Mutating a minibinder against sigma-70

The target is RNA polymerase subunit sigma-70 from Bacillota.

Target sequence: MRKVDKGVIKDEKSIIKDDLIAQLAIKGATQKFYISLVDDYVSLWQIKNNLIEDIEKRGVSVEYNNGGGQKGYKKNDSIAELNKTNAQMLKILSELGLRGADIKSCDIDDEL

Starting binder sequence: GDDDDENEEQIKAIRLIIKIMDKIQFAFIKGEDEKISADKVIKFIDKELGKVDSDKNEKVVKAFMGDNFEEYIEIVKEIAKDN

Predicted complex (target, then binder):
């Protein structure tokens, strides 16, 4: 019994999950360990968005205290985590062998 | 805005680089049957970074191209079935 019929609008997280599950169903890959990988992907997608938000807020260089009361600047750690998160998401897609329905679209290069 | 002006130019470059990473992820999904090669991905990255790599964006590009980016590229190569 779902409670989504209370007028709650699906967010992008739910849309991505439903799309991935639908693709798995077409392939007949509906075992629970495939669904668990989809959940991992969606969790990483949310982590990715949080990292992007932090980078947009704090930029690529942040202040730090180096333990002696001195201040300096270092790379925003969220950049390293973003690179790792993107890599893990690619690993999951490779394990699933999936193709996104919106991704069969050809037109990711229409930057005008 | 006395403290956010430099961040606004950085944010624009950050978004362009993130878009490059998103396009790489999309290409892997789309190209399953065609087997995306590491050489093709590296050429794509080089081409798209050339659009971002300017004097104004140098700090942003260098931040993303650090050791953490090298680890990302190693994983891209591994997943691209070039090994």
């Amino acid at each position: 019994m779902r409670k989504v019929d209370k007028g709650v609008i699906k967010d992008e997280k739910s849309i991505i999950k439903d799309d991935l599950i639908a693709q798995l169903a077409i392939k007949g890959a509906t075992q629970k360990f495939y669904i668990s990988l989809v959940d991992d992907y969606v969790s990483l997608w949310q982590i990715k968005n949080n990292l992007i938000e932090d980078i947009e807020k704090r930029g690529v260089s942040v202040e730090y205290n180096n333990g002696g009361g001195q201040k300096g600047y270092k790379k925003n750690d969220s950049i390293a985590e973003l690179n790792k998160t993107n890599a893990q998401m690619l690993k999951i897609l490779s394990e699933l062998g999936l193709r996104g329905a919106d991704i069969k679209s050809c037109d990711i290069d229409d930057e005008l | 805005g006395d403290d956010d002006d430099e961040n606004e130019e950085q944010i624009k470059a950050i978004r362009l680089i993130i878009k490059i990473m998103d396009k790489i992820q999309f290409a892997f999904i789309k190209g399953e049957d065609e087997k995306i090669s590491a050489d093709k991905v590296i050429k794509f990255i080089d081409k798209e970074l050339g659009k971002v790599d300017s004097d104004k964006n140098e700090k942003v590009v260098k931040a993303f191209m650090g050791d953490n980016f090298e680890e990302y590229i190693e994983i891209v190569k591994e997943i691209a079935k070039d090994n």

All structures here are computed, and every verdict on binding is a prediction drawn from a modelled interface, not a measurement.

1. What follows from mutating Met21 to Gln in the binder's first helix? This is expected to hurt. Met21 rests against the target's Asn86, whereas the variant cannot be placed reliably on the target. Gln is similar in length but polar, and in these surroundings it may not make up for the lost packing. The starting design remains the current lead.

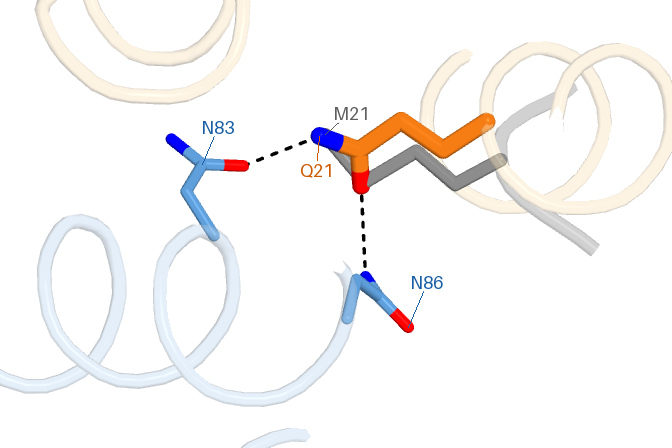
Met21 to Gln beside the target's Asn83 and Asn86, with the old side chain gray, the new one orange and target residues blue. Dashes in these pictures mark polar contacts in a single prediction; only those that persist from model to model count as bonds in the text.

2. How does the binder fare with Arg15 to Val, Asp33 to Asn and Ala63 to Val? Together they are expected to hurt badly. In the current lead, Arg15 grazes the target's Glu56, Asp33 forms a salt bridge with its Arg99, and Ala63 meets its Val60. The variant has no dependable binding position. Neutral Asn cannot keep a salt bridge, but any of the mutations could be responsible.

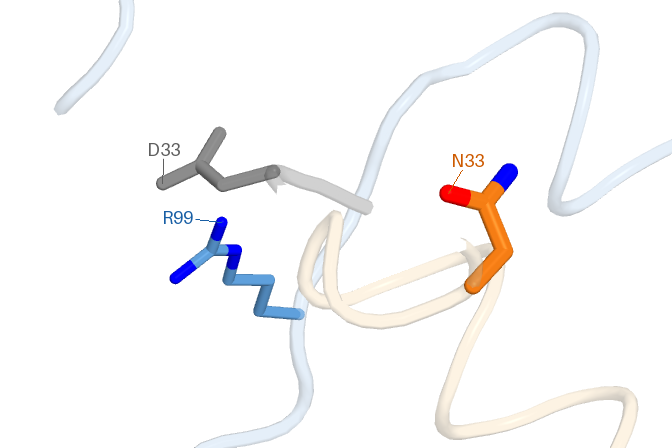
Asp33 to Asn near the target's Arg99, with the variant laid onto the earlier design's pose.

3. What about Ile79 to Val, in the binder's fourth helix? No real change in binding is expected. Ile lies against the target's Leu90 and Lys91, while Val, one carbon smaller, touches its Ser94 instead. The contacts appear to trade evenly, and Ile stays.

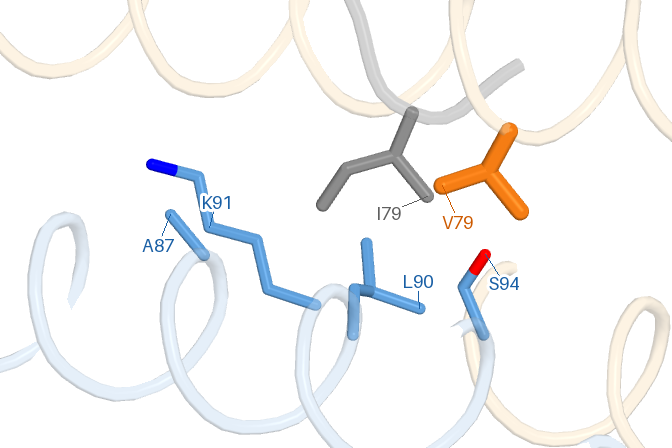
Ile79 to Val with the target's Ala87, Leu90, Lys91 and Ser94.

4. What does Asn7 to Gln do near the start of the binder's first helix? Predicted binding stays about level. Neither side chain holds a lasting contact with the target, so lengthening the amide probably alters little at the interface. The mutation is not kept.

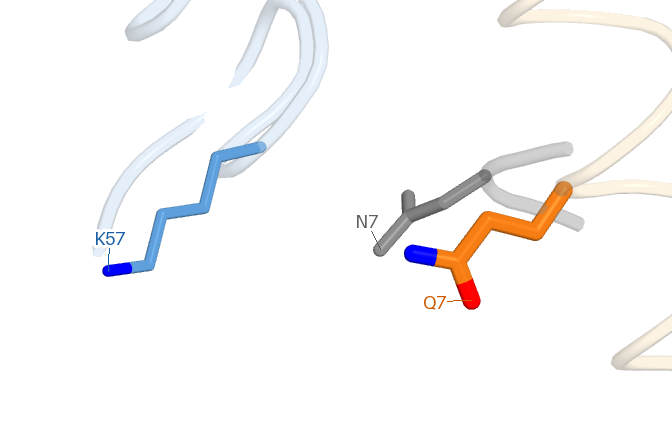
Asn7 to Gln, shown with the target's Lys57.

5. How does Ile29 to Lys, late in the binder's first helix, turn out? It is expected to help. Ile touches the target's Leu93 and Arg99. Lys keeps the Arg99 contact, although this brings positive charges close together. The binder also shifts: its Leu16 reaches the target's Asp107, and its Lys19 touches and hydrogen-bonds to the target's Ser105. The benefit may come from this repositioning, since the local charges do not explain it. This variant becomes the current lead.

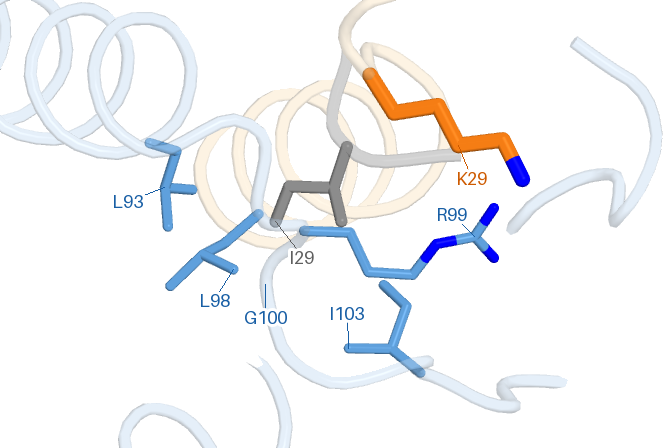
Ile29 to Lys among the target's Leu93, Leu98, Arg99, Gly100 and Ile103.

6. What comes of pairing Ala27 to Gly with Lys51 to Leu? The pair is expected to hurt severely. Ala27, in the binder's first helix, sits against the target's Leu112, and Lys51, in its second, brushes the target's Asp107, Ile108 and Asp109. No convincing complex emerges for the variant. Gly can loosen a helix and Leu removes a positive charge near acidic residues, so either could contribute.

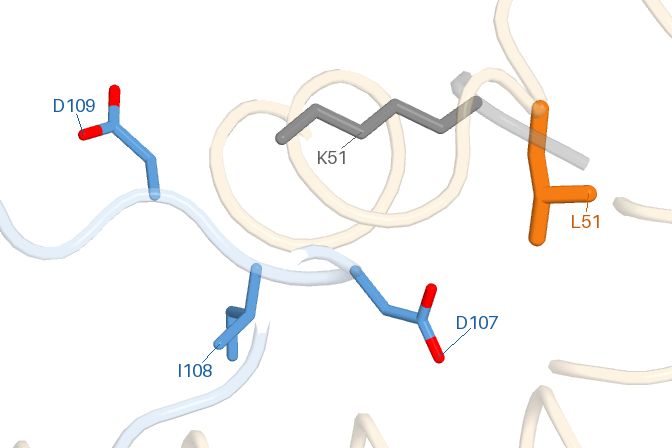
Lys51 to Leu, laid onto the earlier design's pose, near the target's Asp107, Ile108 and Asp109.

7. What happens with Phe28 to Leu and Asn68 to Ser? These mutations are expected to help. Leu28 preserves the binder's hydrophobic contact with the target's Leu90. In the fourth helix, Asn68 hydrogen-bonds to the backbone of the target's Ala80; the shorter Ser still touches Ala80 but bonds to the target's Asn83. Elsewhere, the binder's Lys19 and Lys23 stop packing against the target's Ser105 and Ile103, respectively. The new hydrogen bond may matter, though neither mutation is tested alone. Both enter the current lead.

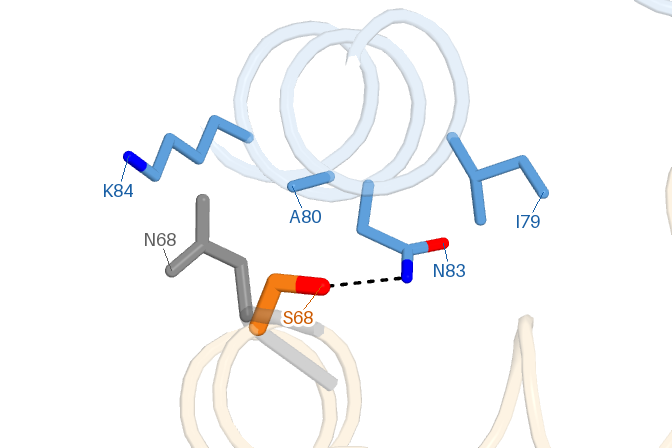
Asn68 to Ser with the target's Ile79, Ala80, Asn83 and Lys84.

8. What is the effect of Lys40 to Val together with Tyr72 to Phe? This is expected to hurt a great deal. The binder's Lys40 only skims the target's Leu112, but its Tyr72 lies across the target's Asn86, Ala87 and Leu90. The variant's placement is uncertain. Phe keeps the ring and loses the hydroxyl, while Val suits helices less well than Lys; their effects cannot be separated.

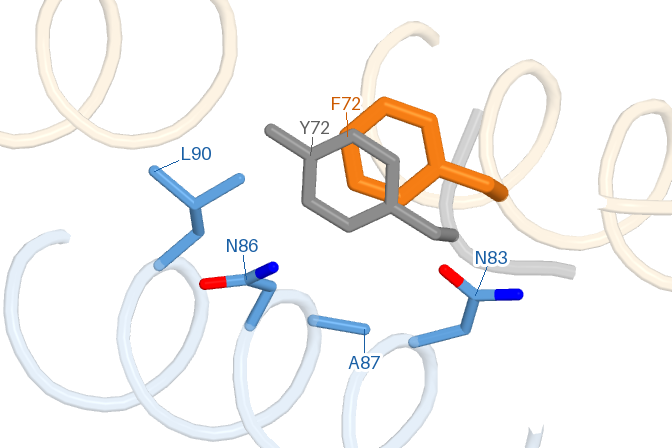
Tyr72 to Phe beside the target's Asn83, Asn86, Ala87 and Leu90.

9. And Lys40 to Met with Lys47 to Asn, both in the binder's second helix? The combination is expected to hurt. Met40 loses the faint touch on the target's Leu112, and position 47 has no steady partner before or after. These contacts explain little. Removing positive charge may weaken attraction to the target's acidic tail, so both lysines stay.

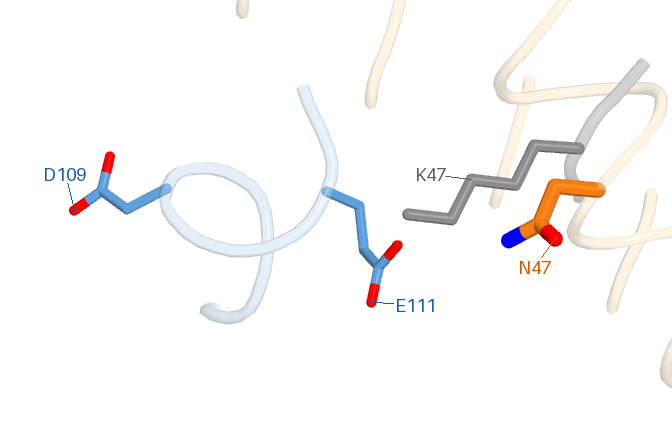
Lys47 to Asn, shown with the target's Asp109 and Glu111.

10. What does Tyr72 to Arg do on its own? It is expected to hurt badly. Where Tyr covers the target's Asn86, Ala87 and Leu90, the Arg variant finds no trustworthy fit. A flexible, charged side chain probably replaces a ring poorly on this uncharged patch. With the Phe variant also faring poorly, albeit beside another mutation, Tyr is the best-supported choice.

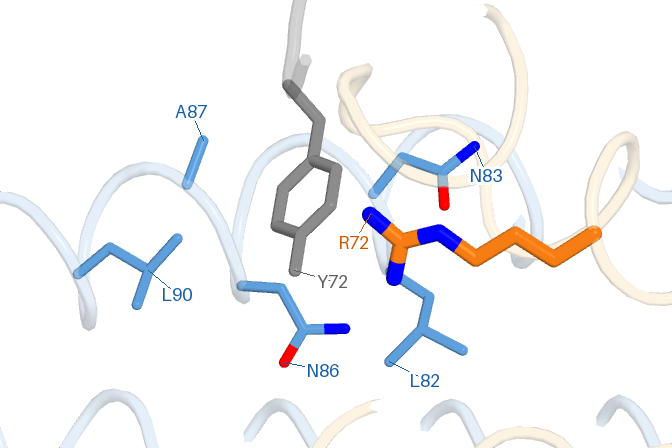
Tyr72 to Arg, laid onto the earlier design's pose, with the target's Leu82, Asn83, Asn86, Ala87 and Leu90.

11. How does Phe26 to Tyr fare in the binder's first helix? It is expected to make little difference. Phe26 has no persistent target contact in the current lead, while Tyr reaches the target's Ser105 and Ile108. Added contact does not necessarily improve the prediction, and Phe is retained.

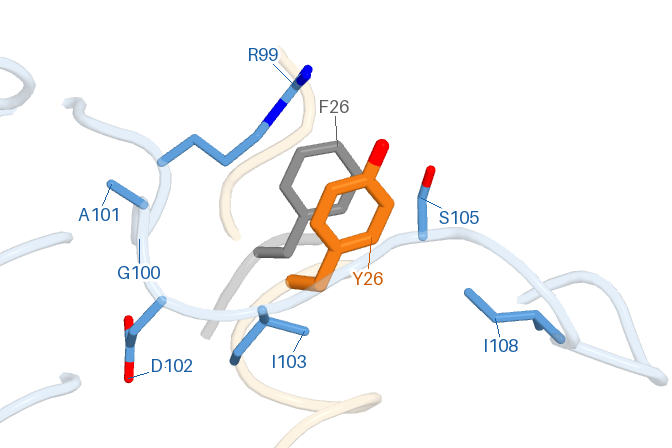
Phe26 to Tyr with the target's Arg99 through Ile103, Ser105 and Ile108.

12. What results from Phe69 to His in the binder's fourth helix? The swap is expected to hurt considerably. Phe69 leans on the target's Asn83, and with His the binder's position becomes unreliable. The smaller, more polar ring may pack less well, either against the target or within the binder itself.

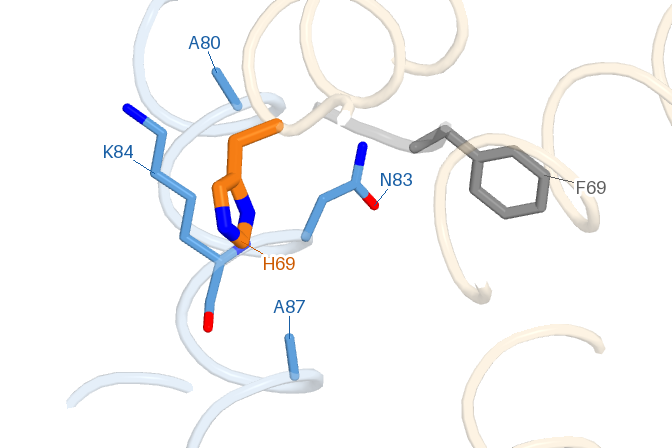
Phe69 to His, laid onto the earlier design's pose, near the target's Ala80, Asn83, Lys84 and Ala87.

13. What about Glu48 to Phe in the binder's second helix? Binding is expected to be essentially unchanged. Glu has no regular target partner, whereas Phe touches the target's Ile108 and Asp110. The backbone of the binder's Ala63 also gains a hydrogen bond to the target's Lys75. These additions bring no clear benefit, perhaps because the target's tail is flexible, and Glu stays.

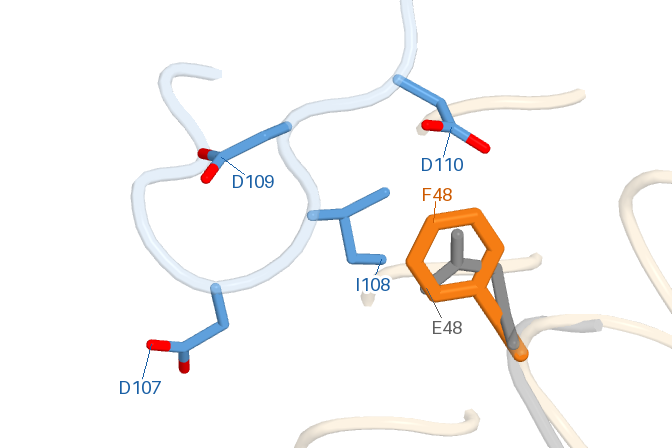
Glu48 to Phe beside the target's Asp107, Ile108, Asp109 and Asp110.

14. How do Ile14 to Leu, Leu28 to Phe and Gly66 to Glu work out together? They are expected to hurt heavily. The binder's Ile14 nestles against the target's Ile55 and Val60, its Leu28 meets the target's Leu90, and its Gly66 sits in a loop without steady target contact. The variant cannot be positioned with confidence. Phe28 is tolerated in earlier leads, which suggests altered branching at 14 or lost loop flexibility at 66, without establishing either.

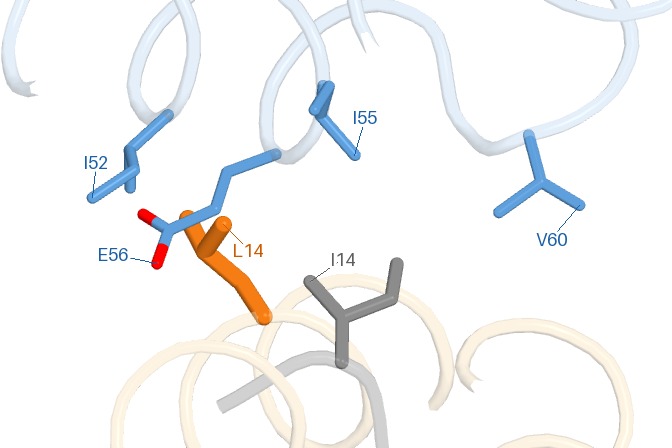
Ile14 to Leu, laid onto the earlier design's pose, with the target's Ile52, Ile55, Glu56 and Val60.

15. What happens with Ile11 to Leu, Gln25 to Ile and Ile79 to Leu? This set is expected to hurt. Binder position 11 trades a glancing touch on the target's Glu56 for contact with its Val60. Ile25 keeps the target's Leu90 but loses Gln's contact with Leu93 and hydrogen bond to Tyr41. Leu79, like Ile, meets the target's Leu90 and Ser94. As the binder shifts, its Ile14 leaves the target's Ile55 and Val60 for Ile79, and its Leu28 leaves Leu90. Those hydrophobic losses may outweigh new contacts from the binder's Asn7 and Gln10 to the target's Val60.

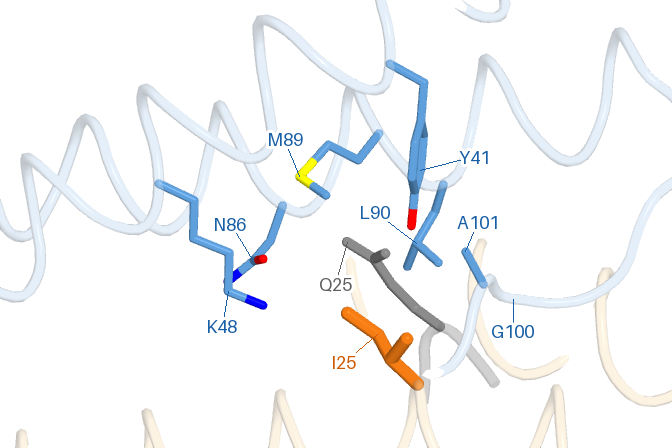
Gln25 to Ile with the target's Tyr41, Lys48, Asn86, Met89, Leu90, Gly100 and Ala101.

16. What happens with Ile11 to Leu, Met21 to Gln and Gln25 to Thr? This set is expected to help. Leu11 again reaches the target's Val60, and Thr25 keeps its Leu90 while giving up Tyr41 and Leu93. Gln21 replaces Met's packing with hydrogen bonds to the target's Asn83 and Asn86. The binder shifts, with its Ile14 exchanging the target's Ile55 for Ile79. Its Gln10 and Phe64 take up contact with the target's Val60 as its own Lys59 and Val60 let go. Gln21 is unfavorable alone in the starting design, so its value seems to depend on its surroundings. All three mutations pass into the current lead.

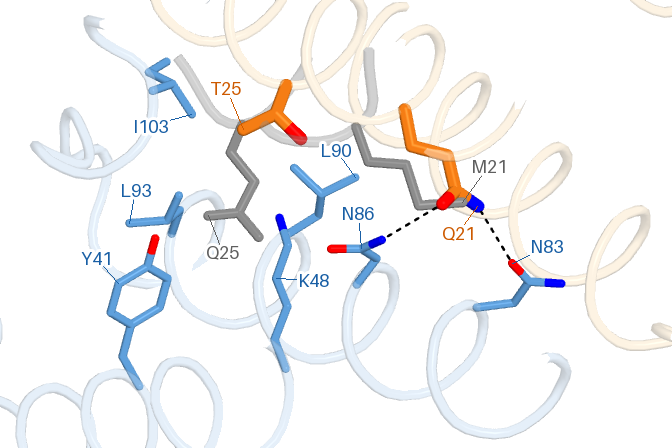
Gln25 to Thr and Met21 to Gln with the target's Tyr41, Lys48, Asn83, Asn86, Leu90, Leu93 and Ile103.

17. What does Thr25 to Ile do in this setting? It is expected to hurt sharply. Ile touches the target's Asn86 as well as Leu90, but the binder moves. Its Gln10 and Leu11 lose the target's Val60, and its Ile14 returns from the target's Ile79 to Ile55. Both variants carrying Ile25 shift and fare worse, suggesting that this bulkier, wholly nonpolar branched residue seats the helix poorly. Thr stays.

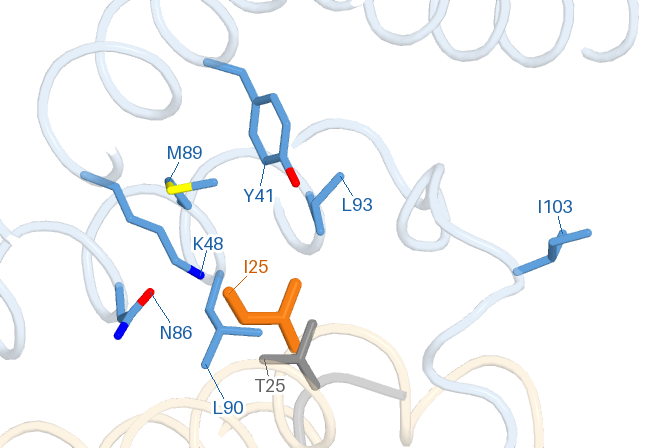
Thr25 to Ile among the target's Tyr41, Lys48, Asn86, Met89, Leu90, Leu93 and Ile103.

18. What comes of Gln10 to Glu with Met65 to Gln? Together they are expected to hurt greatly. The binder's Gln10 lies against the target's Val60, and Met65, in its third helix, against the target's Ile79. No reliable complex is modelled for the variant. Each mutation adds charge or polarity opposite a hydrophobic residue, so either could be at fault.

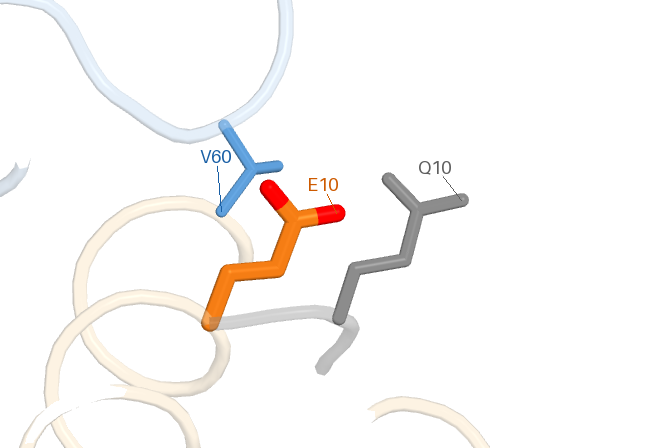
Gln10 to Glu beside the target's Val60.

The best design overall is variant 16, carrying Ile11 to Leu, Met21 to Gln, Gln25 to Thr, Phe28 to Leu, Ile29 to Lys and Asn68 to Ser. It is predicted to bind far better than the starting design, with a confidently modelled interface.

Final binder sequence: GDDDDENEEQLKAIRLIIKIQDKITFALKKGEDEKISADKVIKFIDKELGKVDSDKNEKVVKAFMGDSFEEYIEIVKEIAKDN

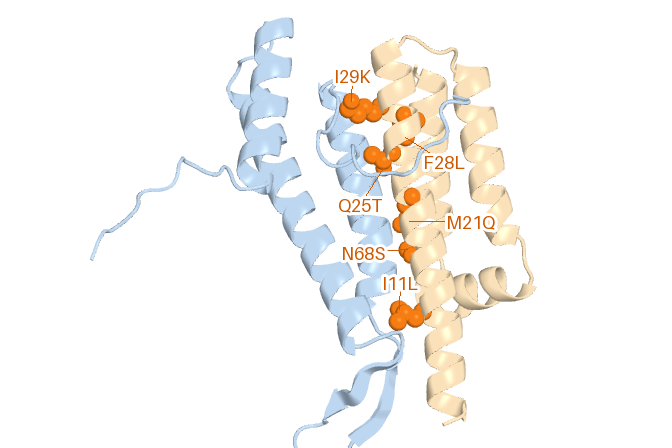
The whole final complex, with the target pale blue, the binder pale orange and side chains that differ from the start as orange spheres.

Against this target, the predictions favor hydrophobic cover for its Val60 and Ile79, supplied by the binder's Leu11, Ile14, Phe64 and Met65, and for its Leu90, supplied by the binder's Leu28 and Ile79. The target's Asn83 and Asn86 suit neutral hydrogen-bonding partners, here Ser68 and Gln21, with Gln21 favored only in combination with other mutations. Nearby, the predictions favor the binder's Phe69, Tyr72 and small Thr25.

Lys is preferred to Ile at binder position 29 despite the target's neighboring Arg99. Other charges pair conventionally in the final model: the binder's Arg15, Asp22, Lys30 and Lys47 meet the target's Glu56, Lys48, Asp110 and Glu111, respectively.

The predictions argue against Ile at binder position 25, His at 69 and Arg at 72. Less certainly, since those mutations come in groups, they discourage removing lysines near the target's acidic tail or adding polarity opposite its Val60 and Ile79. Extra aromatic contact around the target's Ile108 brings no predicted gain.